An arginine on an exposed beta strand, flanked by a valine and a phenylalanine, is the landmark of this binding site. The target is a PAS domain S-box-containing protein from Marinilabiliaceae, possibly just one domain of it, and the binder is a nanobody. Every structure and outcome here is a computational prediction, with no assay behind it.

Target sequence: MGRINVFRTKEIKELIEANPQKAQFIIDEERELGICVTDEKGNYVHVNERYNEIYGYLPGELLGKHFTVVVPAENHGKLQSAHDMFIKNEYEIVRFWDVVRKSGETIQIQAAAAFFNNILAGKGQGTRRKVTFAYYEG

Starting nanobody: QVQLQESGGGLVQPGGSLRLSCAASGDVSSIDEMGWYRQSPGKQRELVATINSRGRTIHVYSVKGRFTISRENAKNAWYLQMNSLKPEDTGVYYCHAWGRYEPLSWGQGTQVTVSS

Predicted complex (target, then binder):
Amino acid sequence: MGRINVFRTKEIKELIEANPQKAQFIIDEERELGICVTDEKGNYVHVNERYNEIYGYLPGELLGKHFTVVVPAENHGKLQSAHDMFIKNEYEIVRFWDVVRKSGETIQIQAAAAFFNNILAGKGQGTRRKVTFAYYEG
Amino acid sequence: QVQLQESGGGLVQPGGSLRLSCAASGDVSSIDEMGWYRQSPGKQRELVATINSRGRTIHVYSVKGRFTISRENAKNAWYLQMNSLKPEDTGVYYCHAWGRYEPLSWGQGTQVTVSS
Repeated sequence: MGRINVFRTKEIKELIEANPQKAQFIIDEERELGICVTDEKGNYVHVNERYNEIYGYLPGELLGKHFTVVVPAENHGKLQSAHDMFIKNEYEIVRFWDVVRKSGETIQIQAAAAFFNNILAGKGQGTRRKVTFAYYEG
Repeated sequence: QVQLQESGGGLVQPGGSLRLSCAASGDVSSIDEMGWYRQSPGKQRELVATINSRGRTIHVYSVKGRFTISRENAKNAWYLQMNSLKPEDTGVYYCHAWGRYEPLSWGQGTQVTVSS
């Protein structure tokens, strides 16, 4: 039975909290967990290499797209509303999600989230960011 | 709407066991995943374990091997079996229901106290 390592996710969160200016570097060094960062509207501002591998995208392809590109179409409205509530209230999430790869294949990932107001400063300051950790073992 | 009712909390000595129950009523078919959370005095509410509609589970490291989440579909009930209890497990335990993507509801909580 595949399980997300909650302590490793918490460790990464704590590293970013201590070094917000290095958030992108810390995210990009992670090779086991797929990591993305979305803004308040749900648009991707960054993804690491593992995230692209899990979801079947090329480097750069997801940037600027809305996270619903990896959500089954019938659930876009529900998940956008949930995203807005999660990021506004910094709602802690650790659960399973059904997601869609670029190919159209549905897979189930284990996901957790963390929230920041001070990372990826090159994309603007003072806005909230949702960091999603995705684990997929196949 | 989904209504959740927790039970099974209580006072127990270190090393003891408890079984928490979460009974669901209302639109129970909307539930895709159930989680147990706990809130210790002076701390934030934290995840303990989840189980989804396919029977897959997540347990946090601090309870791995000691706690087991399970479900009983015929009764619309979910359980948290807690073994080898420690004082740090003391807190209010809540169940929380999720639809496929959205949060649905929280239970009212049940107190677990582990002390000599």

Numbering runs sequentially along each chain, without an antibody scheme. The nanobody's Asp32 and Glu33 form salt bridges with that arginine, the target's Arg95. Each trial edits the baseline, meaning the best design so far, and is compared with it.

## Trial 1: R100Y and P103L

Problem: In CDR3, Arg100 forms a salt bridge with the target's Asp98, and Pro103 rests on its Met85 and Phe86. What do R100Y and P103L do?

Solution: The pair comes out behind in the prediction, with no reliable pose. Losing the charge or the proline's rigidity could be responsible.

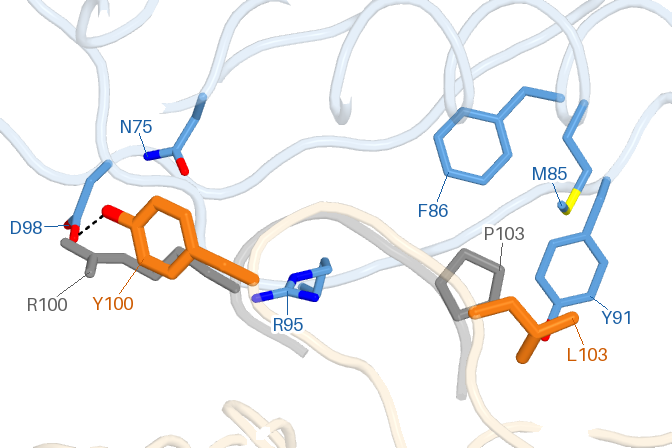
R100Y and P103L, with old side chains gray, new ones orange, and target residues including Met85, Phe86 and Asp98 blue. Each close-up shows one of several predicted models, with close polar atoms joined by dashes; a bond that most other predictions lack is treated as absent in the text.

## Trial 2: T50W and R100A

Problem: Thr50 in CDR2 only grazes the target's Val94 and Phe96. What if T50W accompanies R100A, which removes the side chain paired with Asp98?

Solution: This is a far poorer predicted binder, and its placement is uncertain. Tryptophan may crowd the strand, though the edits cannot be separated.

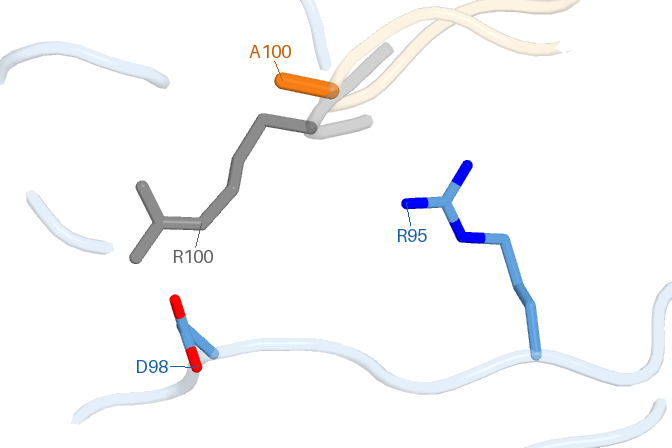
R100A beside the target's Arg95 and Asp98.

## Trial 3: I58F

Problem: Ile58 in CDR2 lies against the target's Val94, Arg95 and Phe96. How does I58F fare?

Solution: The predicted effect is negative, and no trustworthy pose emerges. A rigid aromatic ring may be too bulky here.

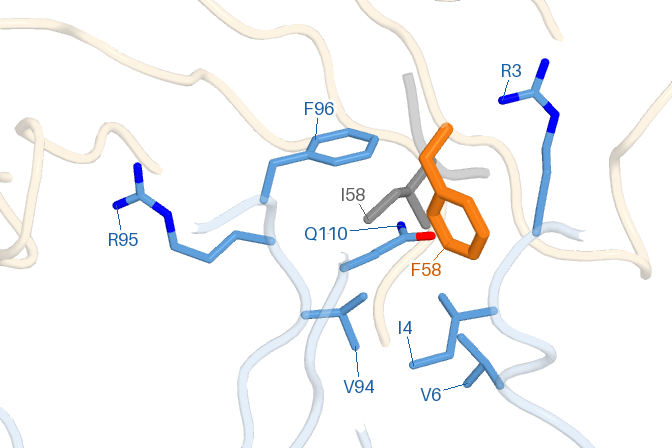
I58F with the target's Val94, Arg95 and Phe96.

## Trial 4: G55S and Y101L

Problem: Gly55 in CDR2 makes no lasting contact. Tyr101 in CDR3 touches the target's Val71, Pro72, Asn75, Leu79 and Trp97 and hydrogen-bonds to the Asp98 backbone. What follows from G55S with Y101L?

Solution: The design is predicted to bind more weakly, in no dependable pose. Leucine gives up the hydrogen bond, and serine could strain a glycine turn.

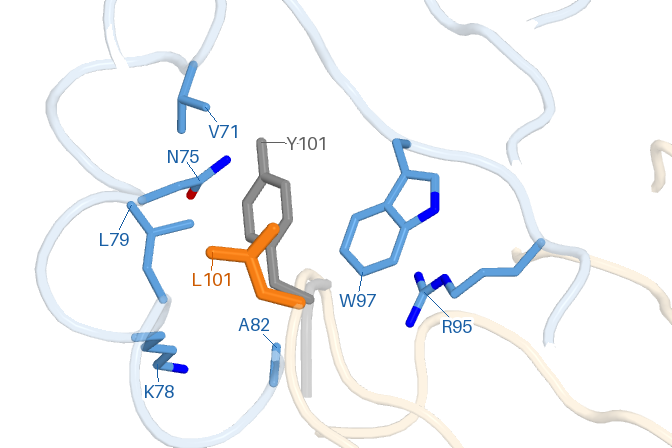
Y101L near the target's Asn75, Leu79 and Trp97.

## Trial 5: Y101Q

Problem: Y101Q puts an amide in place of the ring touching the target's Leu79 and Trp97. What happens?

Solution: By the model, binding becomes much less likely, and the pose is unresolved. A polar side chain probably suits this largely nonpolar patch poorly.

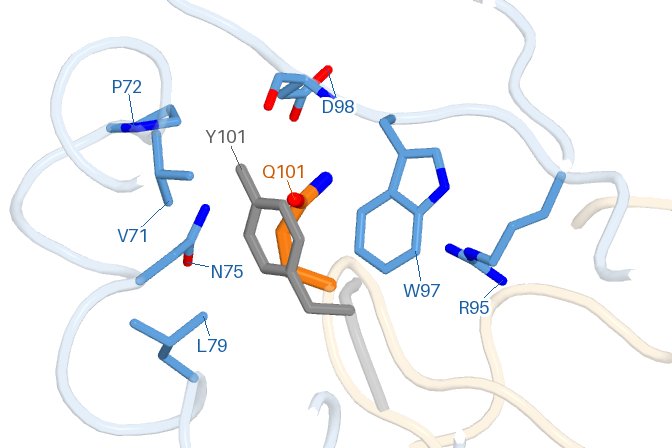
Y101Q with the target's Pro72, Leu79 and Trp97.

## Trial 6: E33Q and R100Y

Problem: Glu33 in CDR1 pairs with the target's Arg95 and hydrogen-bonds to the Phe96 backbone, while Arg100 pairs with Asp98. What if E33Q and R100Y neutralize both?

Solution: The prediction is about level, and the baseline stays. Gln33 hydrogen-bonds to the target's Val94 backbone, and Tyr100 packs on Trp97. These contacts may offset the lost salt bridges.

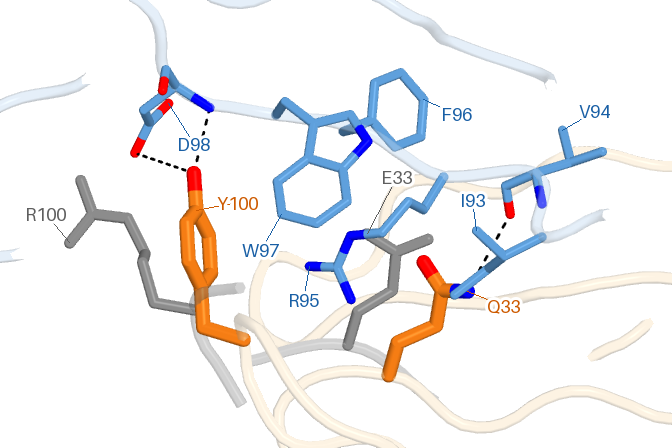
E33Q and R100Y along the target's Val94, Arg95 and Trp97.

## Trial 7: H96L

Problem: The nanobody's His96, at the base of CDR3, hydrogen-bonds to the target's Tyr91. What does H96L do?

Solution: It comes out far behind in the prediction, without a credible pose. Leucine cannot make that hydrogen bond, which may help anchor the loop.

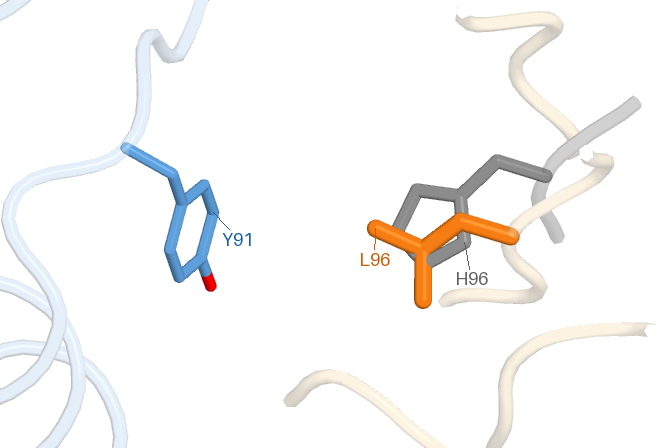
H96L beside the target's Tyr91.

## Trial 8: R56N

Problem: Arg56 in CDR2 leans on the target's Phe96 and hydrogen-bonds to Gln108. How does R56N compare?

Solution: It is a better predicted binder and becomes the baseline. Asn56 keeps the Phe96 contact but drops the hydrogen bond. Ile58 now reaches the target's Gln110, and Pro103 its Tyr91, so a shorter side chain may let the nanobody settle closer.

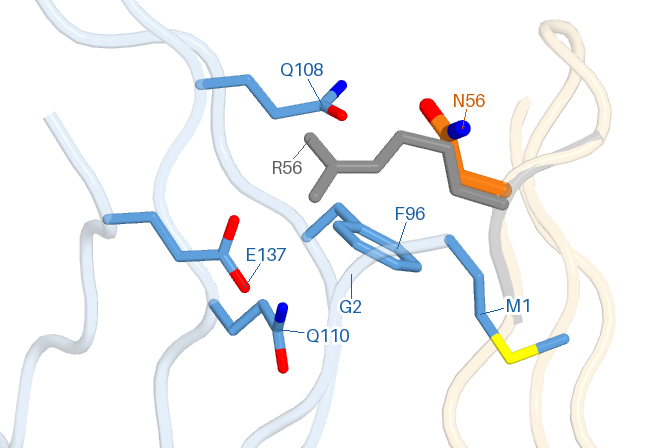
R56N with the target's Phe96, Gln108 and Gln110.

## Trial 9: E33D and R100Y

Problem: Glu33 and Arg100 still pair with the target's Arg95 and Asp98, respectively. What about E33D with R100Y?

Solution: The predicted effect is strongly negative, and the pose is in doubt. Aspartate keeps the charge but may lack the reach to hold the strand's backbone.

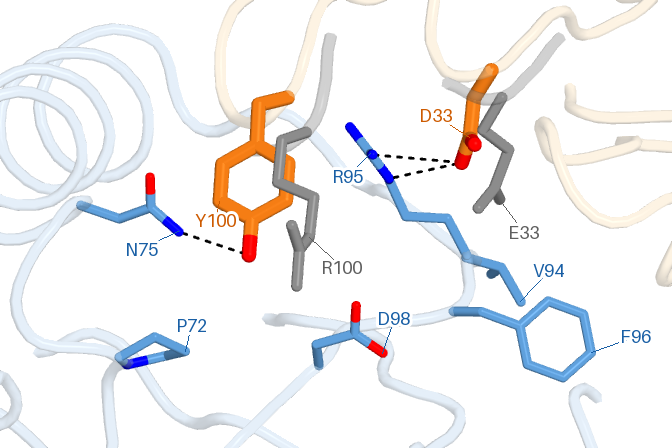
E33D and R100Y near the target's Arg95, Phe96 and Asp98.

## Trial 10: E33Q and I58M

Problem: Glu33 holds the target's Arg95, and Ile58 touches Ile4, Arg95, Phe96 and Gln110. What comes of E33Q with I58M?

Solution: Predicted binding is much weaker, with no settled pose. E33Q was tolerated alongside R100Y, so flexible methionine or the different context may be responsible.

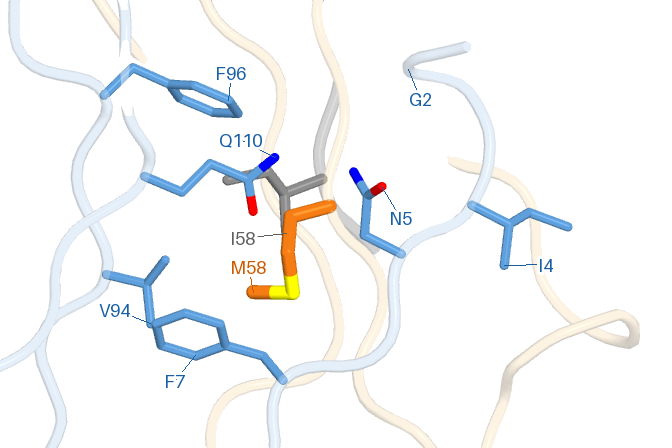
I58M among the target's Ile4, Phe96 and Gln110.

## Trial 11: G99K and Y101H

Problem: The backbone of Gly99 in CDR3 hydrogen-bonds to the target's Arg95, and Tyr101 covers Asn75, Leu79 and Trp97. How do G99K and Y101H fare?

Solution: The model finds binding far less likely and cannot place the nanobody with confidence. Lysine brings bulk and positive charge near Arg95, while histidine makes position 101 more polar. Either could hurt.

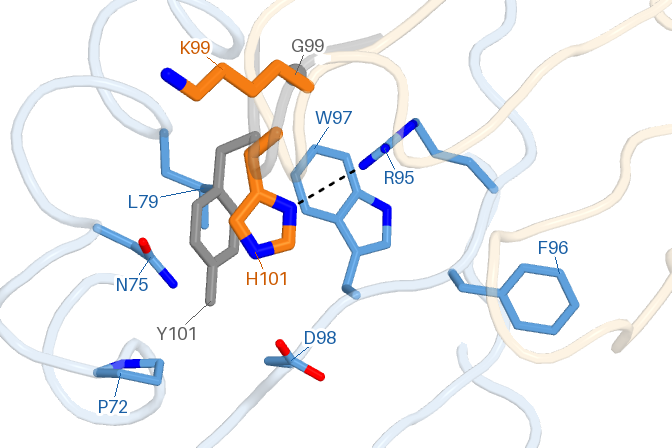
G99K and Y101H with the target's Leu79, Arg95 and Trp97.

## Trial 12: N52L and Y101V

Problem: Asn52 in CDR2 packs on the target's Phe96 and hydrogen-bonds to Gln108, while Tyr101 sits on the Leu79 patch. What do N52L and Y101V change?

Solution: The design falls far behind in the prediction. Val101 still covers the patch, but Leu52 has no steady contact. The pose shifts, breaking Asp32's salt bridge and Glu33's contacts with Phe96. Asn52 may be what keeps the nanobody aligned.

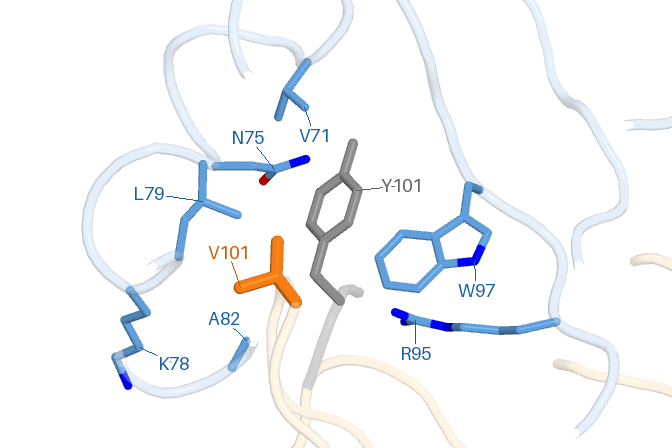
Y101V near the target's Asn75, Lys78, Leu79 and Trp97.

## Trial 13: T57I and I58T

Problem: Thr57 in CDR2 brushes the target's Met1 and Phe96, while Ile58 packs on Ile4, Arg95, Phe96 and Gln110. What if T57I and I58T swap them?

Solution: The swap gives a poorer predicted binder. Ile57 finds no lasting partner, and Thr58 trades its packing for a hydrogen bond to Gln110. Glu33 and Asn52 also lose contacts with Phe96, suggesting that nonpolar packing at 58 supports its neighbors.

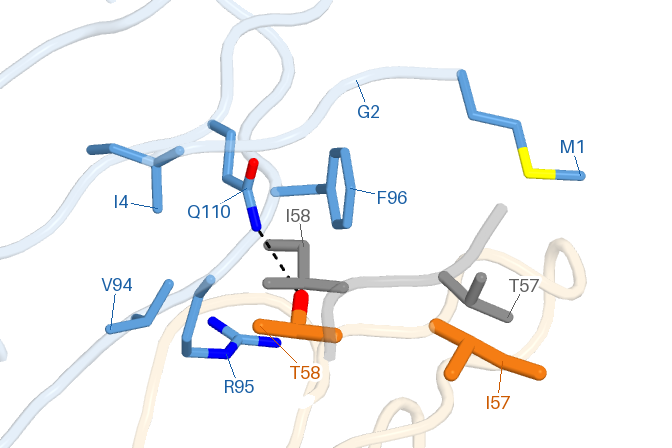
T57I and I58T with the target's Ile4, Phe96 and Gln110.

## Trial 14: I58V and P103I

Problem: Ile58 lies beside the target's Phe96, and Pro103 against Met85, Phe86 and Tyr91. How do I58V and P103I perform?

Solution: The predicted effect is large and negative, leaving the pose uncertain. Valine may underfill its space, or CDR3 may need proline's shape.

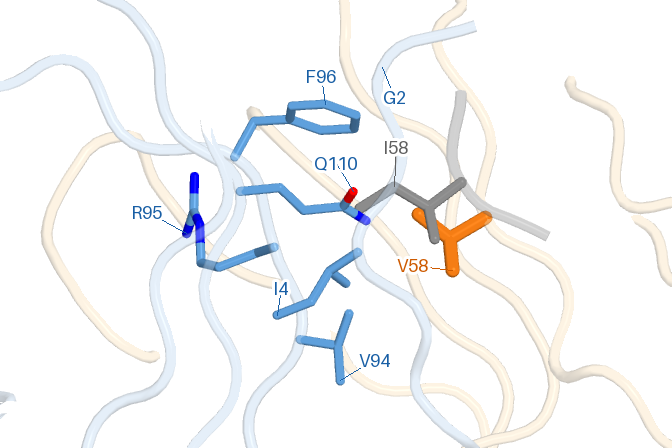
I58V beside the target's Ile4, Phe96 and Gln110.

## Trial 15: I58L and R100K

Problem: Ile58 touches the target's Ile4, Arg95, Phe96 and Gln110, and Arg100 pairs with Asp98. What about I58L with R100K?

Solution: The pair is predicted to bind more tightly, and both edits are carried forward. Leu58 keeps its predecessor's partners except Arg95. Lys100 retains a backbone hydrogen bond to Arg95 but loses the salt bridge. These contacts do not explain the gain.

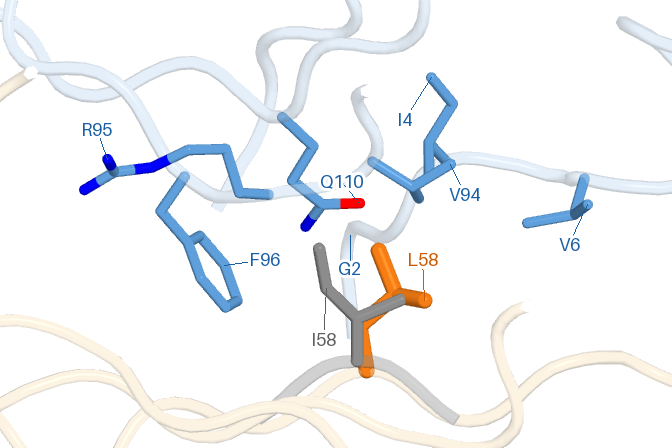
I58L with the target's Ile4, Phe96 and Gln110.

## Trial 16: Y101H

Problem: Tyr101 packs on the target's Asn75, Leu79 and Trp97. What does Y101H do alone?

Solution: It makes a much poorer predicted binder. His101 hydrogen-bonds to Asn75 and still touches Leu79, but leaves Trp97. As with glutamine, polarity seems unwelcome here.

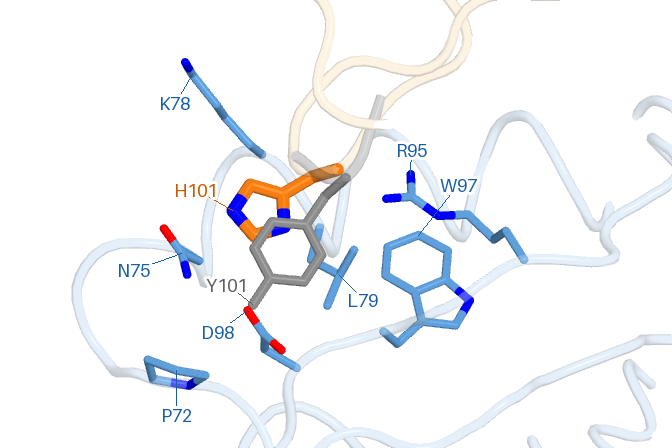
Y101H near the target's Asn75, Leu79 and Trp97.

## Trial 17: Y101V and E102D

Problem: Tyr101 occupies the same patch, and neighboring Glu102 only skims the target's Lys78. What happens with Y101V and E102D?

Solution: The design comes out ahead in the prediction and becomes the baseline. Val101 packs on Asn75, Lys78 and Leu79, and Asp102 forms a salt bridge with Lys78. Compact nonpolar packing beside a charge pair may outweigh losing Trp97, though neither edit is tested alone.

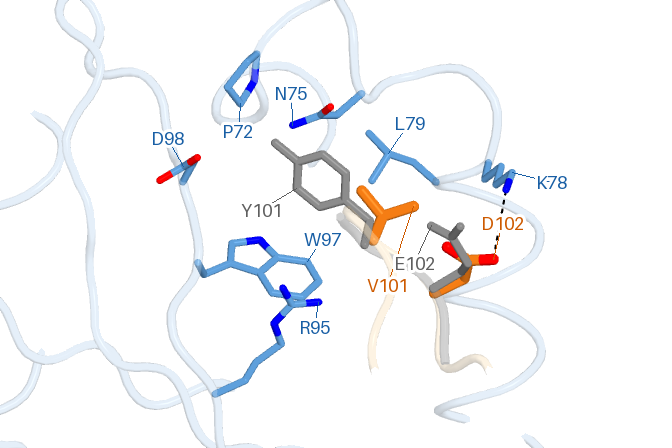
Y101V and E102D with the target's Asn75, Lys78 and Leu79.

## Trial 18: E33D and L58I

Problem: Glu33 engages the target's Arg95 and Phe96, and Leu58 touches Ile4, Phe96 and Gln110. What do E33D and L58I do?

Solution: Binding is less likely, by the model. Ile58 adds contacts with Val94 and Arg95. Asp33 keeps the salt bridge but loses Phe96, including the backbone hydrogen bond. Its shorter reach is a plausible cause, although the return to isoleucine may contribute.

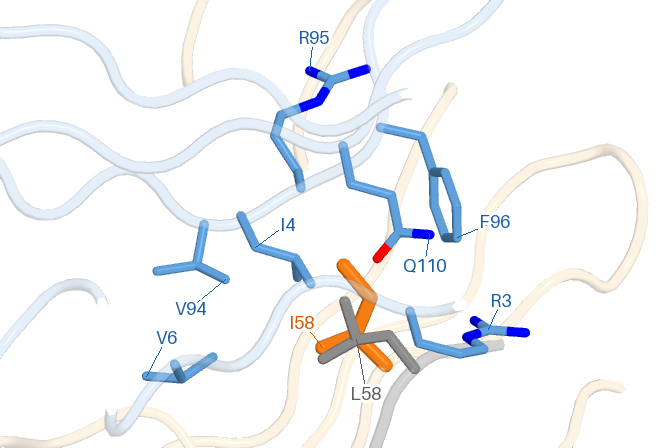
L58I with the target's Val94, Arg95 and Phe96.

## What the target wants

The best design comes from trial 17 and carries R56N, I58L, R100K, Y101V and E102D. It is a far better predicted binder than the start, with a confidently modelled interface.

Final nanobody: QVQLQESGGGLVQPGGSLRLSCAASGDVSSIDEMGWYRQSPGKQRELVATINSRGNTLHVYSVKGRFTISRENAKNAWYLQMNSLKPEDTGVYYCHAWGKVDPLSWGQGTQVTVSS

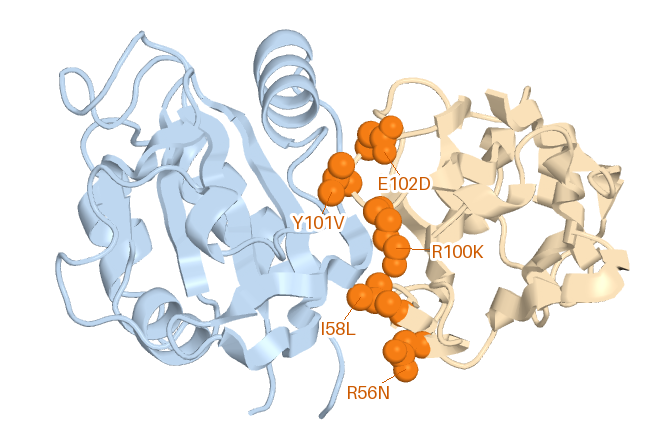
The final complex, with the target pale blue, the nanobody pale orange and side chains that differ from the start as orange spheres.

The predictions favor acids at nanobody positions 32 and 33 around the target's Arg95, with glutamate at 33 long enough to reach the Phe96 backbone. CDR2 does best surrounding Phe96 with Thr50, Asn52, a short Asn56 and an aliphatic Leu58, while Arg54 pairs with the target's Asp98.

In CDR3, the favored design hydrogen-bonds His96 to the target's Tyr91, packs Trp98 and Pro103 against Phe86 and Tyr91, and holds Arg95 through the backbones of Gly99 and Lys100. Position 100 needs no salt bridge. A nonpolar Val101 by the target's Leu79 works together with an acidic Asp102 facing Lys78.

The predictions argue against phenylalanine at 58, leucine at 96, and glutamine or histidine at 101. On the weaker evidence of paired edits, they also discourage shortening Glu33, shrinking position 58, enlarging Thr50 or Gly99, and replacing Asn52 or Pro103.